Side-chain chemistry at a nanobody interface with a Methylococcaceae protein

A binder at this site must cover exposed hydrophobic side chains while accommodating the charged groups and backbone amides beside them. The target is a carboxypeptidase regulatory-like domain-containing protein from Methylococcaceae, and the site spans a helix, several strands and adjoining loops. The binder is a 120-residue nanobody, numbered sequentially rather than by an antibody scheme.

Target sequence: MKRIHLAVIFSAIFVAYPAFAEQTSITPQTQGDVTFVSGGIGINELSQMRALQSDYNLSLLFSVSGTGEYLSDVKVVIKDSNNTICLETVANGPMLFIKLKPGRYSFQVENGGSTRTGKVTVAGNKLSKLSFSLPE

Starting binder: QVQLVETGGGLVQAGGSLRLSCAASGNILRPLATGWFRQAPGKQRELVAAISSSGRTEYADSVKGRFTISRDNTKGSVYLQMNSLKPEDTAVYYCAAFIVDPDLNLNDYWGRGTQVTVSS

Modelled complex:
């Protein structure tokens, strides 16, 4: 028995969200095998980020050194253990959620010419969380 | 954990004013955003006004020019000044805060709500 009808039903389910079509929304993006979403500017984005959080295994938060105010538009470069770029993007809001294959990764984040680096080991079923404090 | 408490609701005649207050108790907070939502009987909960950590404000179209959200940065309290009230503003008003907790999880916290009733 073929399962073609089940795939069509799942596509119709995505069309059943008309309330989001009437409001500003964030959309998950893909770069190669990496799915990511950034946001948190305003309460509508935060509500959407909150609903999406469990779909990701890495969460980044950006803030201002000294004050702790939240930063947007931070440039992010992530490299795998082979030093190959797997994500290069600008985080539109202070939060960036990323789904990576399990493994070791290095990060470079930049704001206004200031750079921070970090490393993380991502496990498949565990959320890894990093925060970066940068000058404004 | 964070507990939010709304005050300032009540009964008011159309054209009148109310000021809602939202205070947090418990741990020191730095929310990404705090806002006011309302829910009238038979309707979905809707955003009324919000203020971000940077002080940026946003308003529902139905309240622009009549309502003003503000924050006391010293106390961390958030206020909603409601002027020129209309019967359609009648609802339960909820304060909500979006907070990154110490474990770096994004969470939302809600008050129990305060009733606002605008008589014609």
């Amino acid at each position: 028995m073929k399962r073609i009808h089940l795939a069509v039903i799942f596509s119709a389910i995505f069309v059943a969200y008309p309330a989001f079509a009437e409001q500003t929304s964030i959309t998950p993006q893909t770069q190669g095998d990496v799915t990511f979403v950034s946001g948190g500017i305003g309460i509508n984005e935060l509500s959407q980020m909150r609903a999406l959080q469990s779909d990701y295994n890495l969460s980044l938060l950006f803030s201002v050194s000294g004050t702790g105010e939240y930063l947007s538009d931070v440039k992010v470069v992530i490299k795998d253990s082979n030093n190959t770029i797997c994500l290069e993007t600008v985080a539109n809001g202070p939060m960036l959620f990323i789904k990576l294959k399990p493994g070791r990764y290095s990060f470079q984040v930049e704001n206004g010419g200031s750079t921070r680096t970090g490393k993380v080991t991502v496990a498949g079923n565990k959320l890894s969380k990093l925060s970066f404090s940068l000058p404004e | 954990q964070v507990q939010l408490v709304e005050t300032g609701g009540g009964l008011v005649q159309a054209g009148g004013s109310l000021r809602l207050s939202c205070a947090a108790s418990g741990n020191i907070l730095r929310p990404l955003a705090t806002g006011w939502f309302r829910q009238a009987p038979g309707k979905q909960r809707e955003l009324v006004a919000a203020i971000s950590s940077s002080g940026r404000t946003e308003y529902a179209d139905s309240v622009k020019g009549r309502f003003t959200i503000s924050r006391d940065n010293t106390k961390g309290s958030v206020y909603l000044q409601m002027n020129s009230l209309k019967p359609e503003d009648t609802a339960v008003y909820y304060c909500a805060a979006f907070i990154v907790d110490p474990d770096l999880n994004l969470n939302d916290y809600w008050g129990r709500g305060t009733q606002v009733t605008v008589s014609s």

All structures, and all judgements of whether binding rises, falls or holds, are computed rather than measured. Each mutant is made from, and compared with, the best design so far, called the reference.

1. On mutation of leucine 106 to lysine, predicted binding suffers greatly. In the reference, this CDR3 leucine rests against the target's Leu46, Met49, Arg50 and Met95, and its backbone hydrogen-bonds to Arg50 and Gln53. The mutant cannot be placed reliably, so its contacts are unknown. A positive charge is presumably ill suited to a largely hydrophobic patch bordered by arginine.

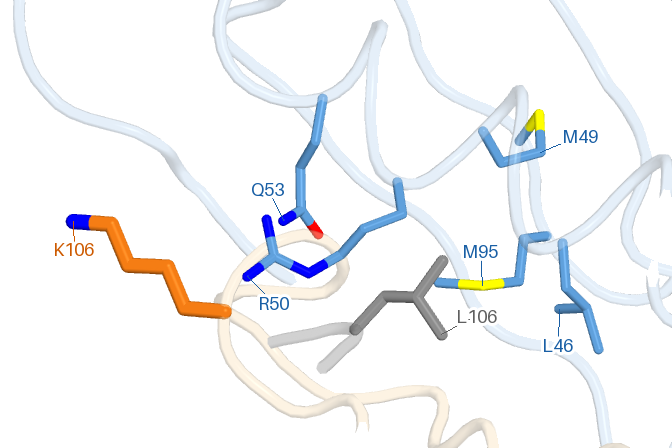
Leucine 106 to lysine, overlaid on the reference pose near Leu46, Met49, Arg50, Gln53 and Met95, with the old side chain gray, the new orange and target residues blue. The close-ups each come from a single predicted structure, whose polar contacts are dashed; a bond that most other predictions lack is treated as absent in the text.

2. Two changes are made in CDR3: phenylalanine 98 to tyrosine and valine 100 to threonine. The predicted outcome is an improvement. Tyr98 preserves the ring's packing on the target's Ile43, Leu46 and Ser47, whereas Thr100 only grazes Leu61 and Met95, against which valine packed. The binder's Leu32 also loses contact with target Pro94. These contacts do not explain the gain, and neither mutation can be credited alone. The double mutant becomes the reference.

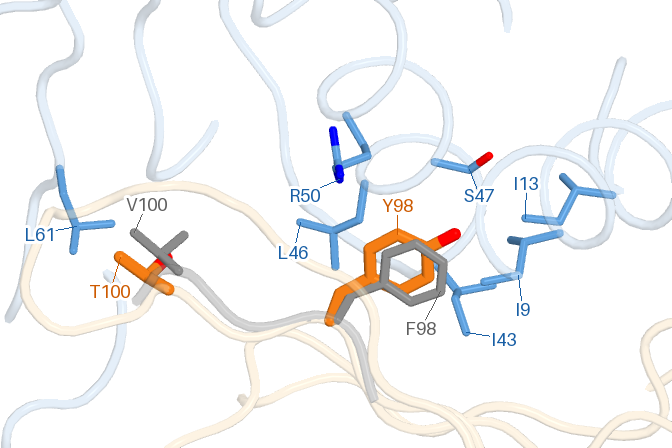
Phenylalanine 98 to tyrosine and valine 100 to threonine, with the old binder overlaid on the new pose near Ile43, Leu46, Ser47, Arg50 and Leu61.

3. The mutant with leucine 32 to isoleucine is classed as reducing predicted affinity. Leucine, in CDR1, touches the target's Leu46, Tyr70 and Met95; isoleucine retains only the first two, and the binder's Arg30 no longer packs against target Gly68. The isomers are similarly hydrophobic, so shape is the likely cause, with branching nearer the backbone limiting the side chain's reach.

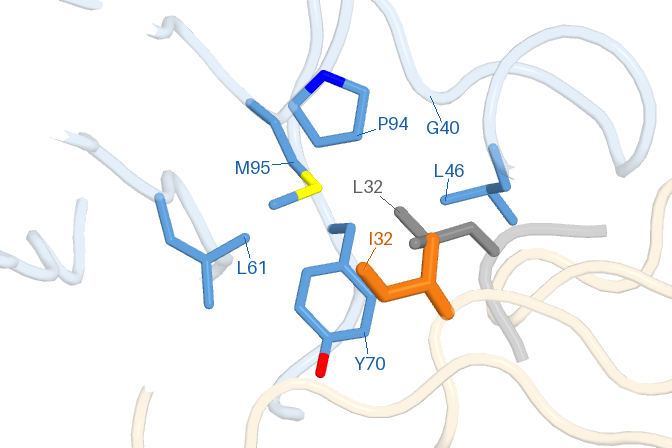
Leucine 32 to isoleucine, with the target's Leu46, Tyr70, Pro94 and Met95.

4. Carrying threonine 100 to glutamine, the nanobody is probably a weaker binder than the reference. Glutamine packs against the target's Leu61, which threonine only brushes, but the pose shifts and the binder's Asp103 and Asn105 lose their hydrogen bonds to target Lys129. A longer polar side chain may fit here only by displacing the loop.

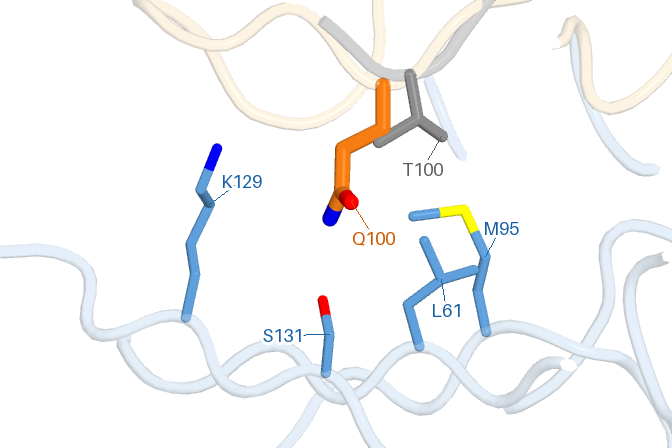
Threonine 100 to glutamine, with the target's Leu61, Met95, Lys129 and Ser131.

5. With proline 102 to serine, the design is predicted to bind better. Proline makes no consistent contact, while the serine backbone hydrogen-bonds to the target's Lys129. The binder's Asp103 trades its backbone bond to that lysine for a salt bridge, although Asn105 loses its own bond to it. Binder Leu104 gains a backbone bond to target Ser59, and binder Leu32 recovers target Pro94. Removing the proline ring frees a backbone NH and relaxes the chain, which plausibly lets CDR3 settle along the strands. Ser102 is carried forward.

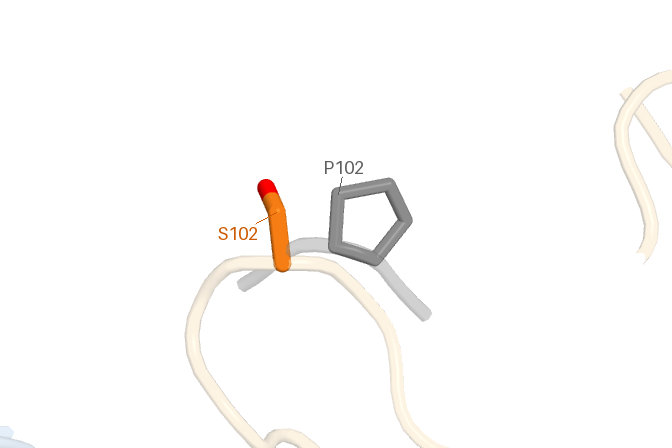
Proline 102 to serine, with no target residue close enough to be drawn.

6. Together, glutamate 58 to glycine and leucine 104 to methionine are expected to weaken binding greatly. Glycine in CDR2 forfeits the glutamate's hydrogen bond to the backbone of target Ile43. Leucine lies against the target's Ser59, Leu60, Leu61 and Lys129, with backbone bonds to Gln53 and Ser59; methionine lies instead along Lys129, Leu130 and Ser131. The binder's Ser102 bond and Asp103 salt bridge to Lys129 also disappear. The loop appears to lose its seating, though either mutation could contribute.

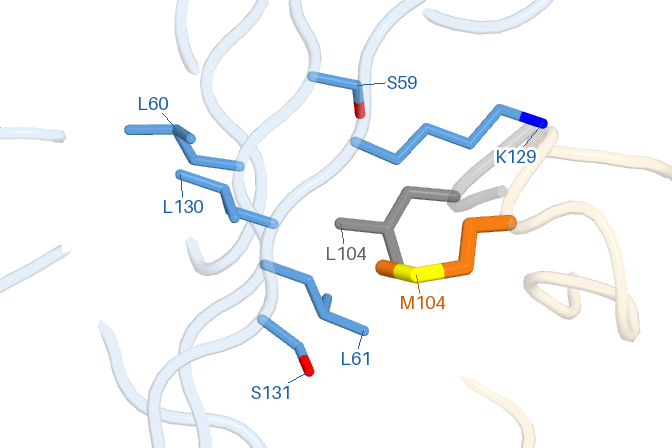
Leucine 104 to methionine, with the target's Ser59 to Leu61 and Lys129 to Ser131.

7. For aspartate 103 to asparagine, predicted binding is essentially unaffected. The salt bridge to the target's Lys129 becomes a hydrogen bond, suggesting that a neutral polar group of the same size serves about as well as the charge. The reference keeps aspartate.

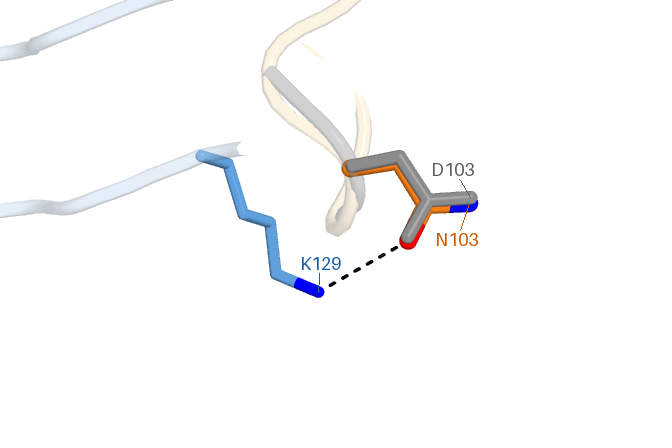
Aspartate 103 to asparagine, with the target's Lys129.

8. The same position is changed differently: aspartate 103 to serine. The computed outcome is a decline. Serine scarcely reaches the target's Lys129, and although the binder's Asn105 regains a bond to that lysine, Ser102 loses its own and Leu104 leaves target Ser59. Since asparagine is tolerated, insufficient reach is a likelier explanation than lost charge.

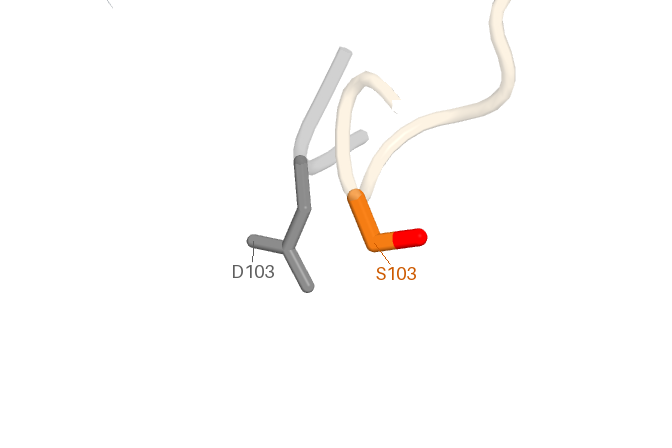
Aspartate 103 to serine, with the old binder overlaid on the new pose and no target residue close enough to be drawn.

9. The mutant combining glycine 35 to glutamate, aspartate 103 to tyrosine and leucine 106 to arginine is classed as sharply reducing predicted affinity. No dependable model of the complex emerges. The mutations add bulk and charge where glycine skims target Ile43, remove the acidic partner of target Lys129, and put a cation in place of the leucine beside target Arg50. The last echoes mutant 1, but the effects cannot be separated.

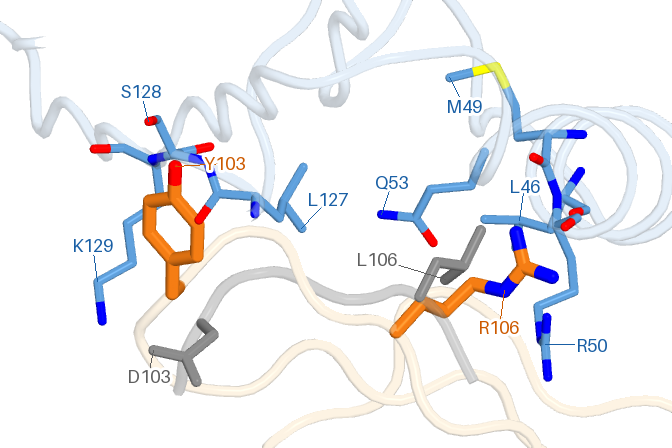
Leucine 106 to arginine and aspartate 103 to tyrosine, overlaid on the reference pose near Leu46, Met49, Arg50, Gln53 and Lys129.

10. Carrying arginine 30 to glycine and aspartate 103 to glutamate, the nanobody is probably a far weaker binder. Arginine, in CDR1, hydrogen-bonds to the backbone of target Thr67 and Gly68 and packs on Gly68 and Tyr70; glycine keeps only the bond from its own backbone to Tyr70. Glutamate preserves the charge but not the salt bridge, bonding to target Lys129 through its backbone instead. The binder's Ser102 and Leu104 lose their bonds to Lys129 and Ser59, so both loops may contribute to the decline.

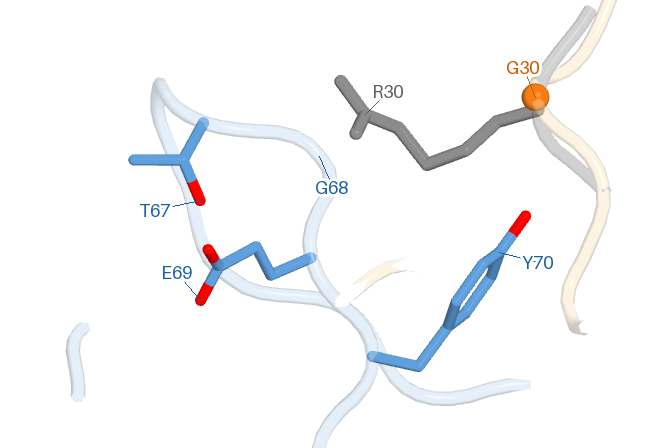
Arginine 30 to glycine, with the target's Thr67, Gly68, Glu69 and Tyr70.

11. As for arginine 30 to isoleucine, the design is modelled to bind about as well as before. The hydrogen bonds to target Thr67 and Gly68 are gone, but packing on Gly68 and Tyr70 and the backbone bond to Tyr70 persist. Covering this loop therefore seems to matter more than the guanidinium group does. Arg30 stays in the reference.

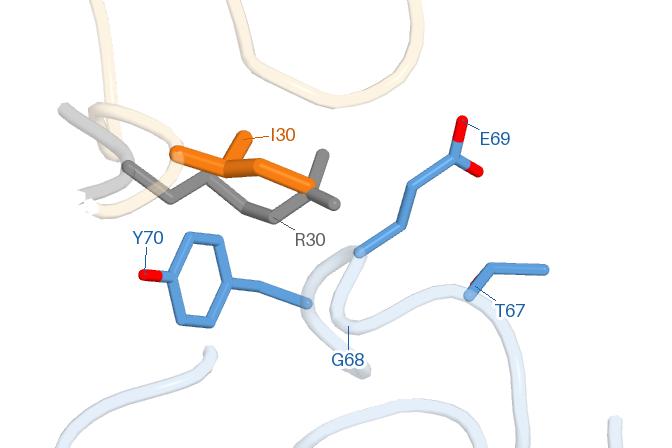
Arginine 30 to isoleucine, with the target's loop from Thr67 to Tyr70.

12. Arginine 30 to isoleucine, tyrosine 98 to phenylalanine and serine 102 to proline are together expected to weaken binding greatly. Ile30 now keeps only its backbone bond to target Tyr70, and Phe98 lacks the contact that tyrosine makes with target Arg50 in the reference. Proline removes the backbone bond to target Lys129, while the binder's Asp103 salt bridge and Leu104 bond to Ser59 also go. Since Ile30 alone is tolerated, the two reversions are the likelier causes, in keeping with mutant 5.

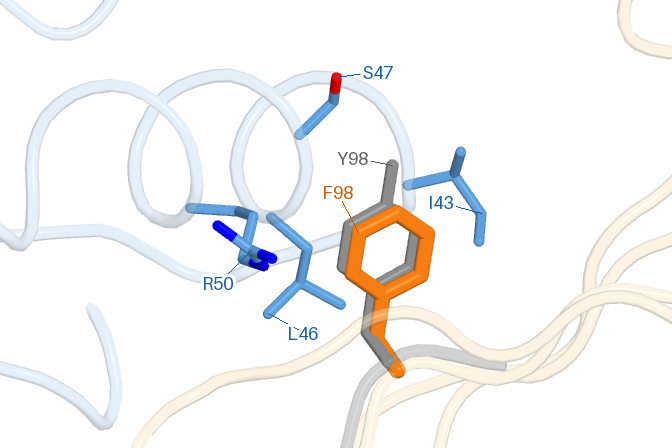
Tyrosine 98 to phenylalanine, with the target's Ile43, Leu46, Ser47 and Arg50.

13. On mutation of threonine 34 to methionine and aspartate 108 to glycine, predicted binding suffers severely. Either residue at position 34 makes only glancing contact with target Ile43. Glycine at 108, however, abolishes the salt bridge to target Arg50, and the binder's Leu32 loses target Pro94. The missing ion pair is the most evident explanation, although methionine may also disturb the binder.

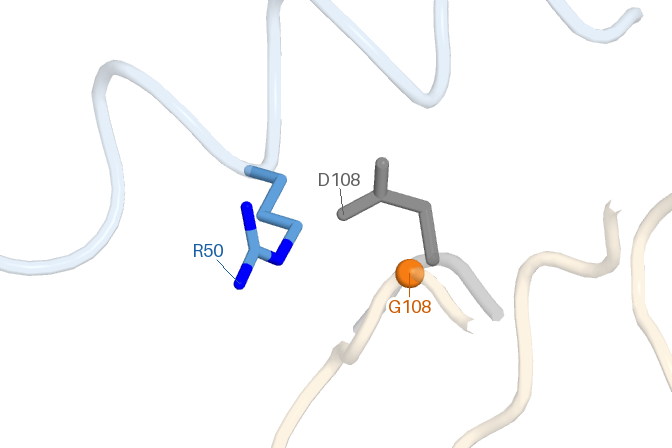
Aspartate 108 to glycine, with the target's Arg50.

14. Three changes are made: arginine 30 to threonine, serine 102 to alanine and leucine 104 to isoleucine. The predicted outcome is a decline. Threonine holds target Tyr70 but not Thr67 or Gly68, and alanine makes no lasting contact. Isoleucine keeps target Leu61 and Lys129 but moves toward Leu130 and Ser131, losing the backbone bonds to Gln53 and Ser59. Alanine's lost bond hints that merely lacking proline is insufficient, but the accompanying mutations prevent a firm conclusion.

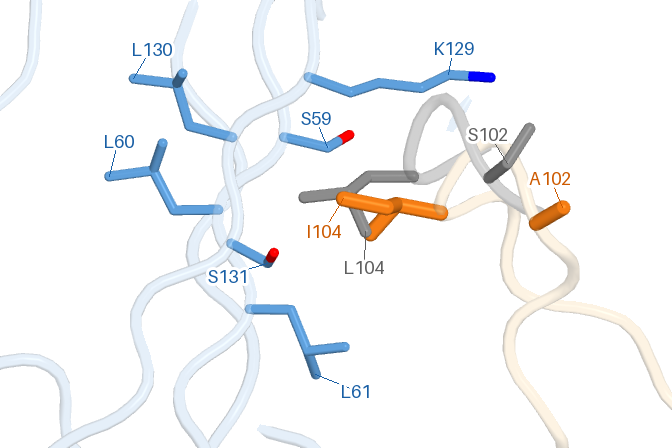
Leucine 104 to isoleucine and serine 102 to alanine, with the target's Ser59 to Leu61 and Lys129 to Ser131.

15. The mutant combining arginine 56 to isoleucine, asparagine 105 to glutamine and aspartate 108 to glutamate is classed as enhancing predicted affinity. Position 56, in CDR2, has no stable contact before or after. Gln105 hydrogen-bonds to target Gln53, which asparagine only approaches, and Glu108 keeps the salt bridge to target Arg50 while also packing against it. The binder's Glu58 and Leu106 lose their bonds to Ile43 and Arg50, respectively. An extra methylene at both 105 and 108 plausibly improves reach to the helix, though no mutation is isolated. All three are kept.

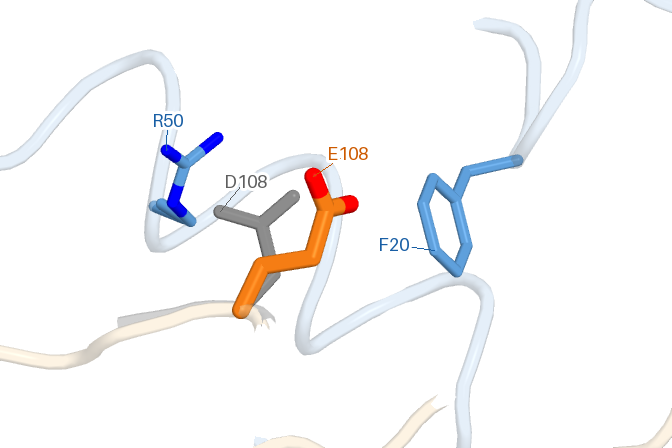
Aspartate 108 to glutamate, with the target's Phe20 and Arg50.

Mutant 15 is the best design overall. It carries Ile56, Tyr98, Thr100, Ser102, Gln105 and Glu108, has a confidently modelled interface, and is predicted to bind far better than the starting nanobody.

Final binder: QVQLVETGGGLVQAGGSLRLSCAASGNILRPLATGWFRQAPGKQRELVAAISSSGITEYADSVKGRFTISRDNTKGSVYLQMNSLKPEDTAVYYCAAYITDSDLQLNEYWGRGTQVTVSS

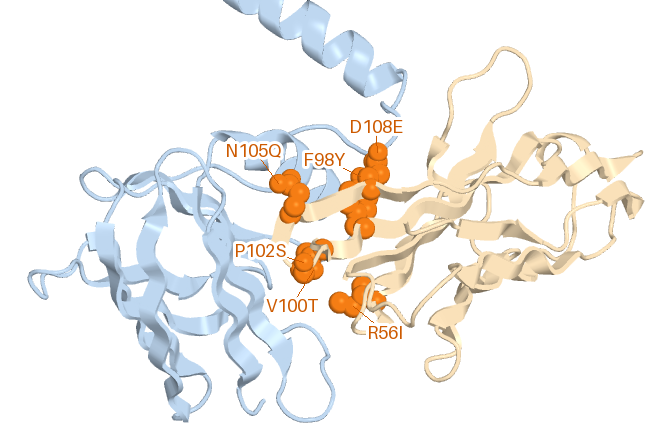
The final complex, with the target pale blue, the binder pale orange and side chains that differ from the start as orange spheres.

For this target, the predictions favor a hydrophobic centre with polar partners of suitable length around it. Binder Leu106, Leu32 and Tyr98 cover the patch around target Leu46, while Ala33, Phe37 and Ala50 surround target Ile43. Along the strands, the favored arrangement is a small residue at binder position 100, serine at 102, aspartate or asparagine at 103 facing target Lys129, and leucine at 104. At the helix, it is an acid at 108 against target Arg50 and, less certainly, glutamine at 105 against target Gln53. Position 30 accepts arginine or isoleucine over target Tyr70. The predictions disfavor a cation at 106, isoleucine at 32, glutamine at 100, proline at 102 and serine at 103. Glycine at 30, 58 or 108 and replacement of Leu104 also warrant caution, although these are seen only in combination with other mutations.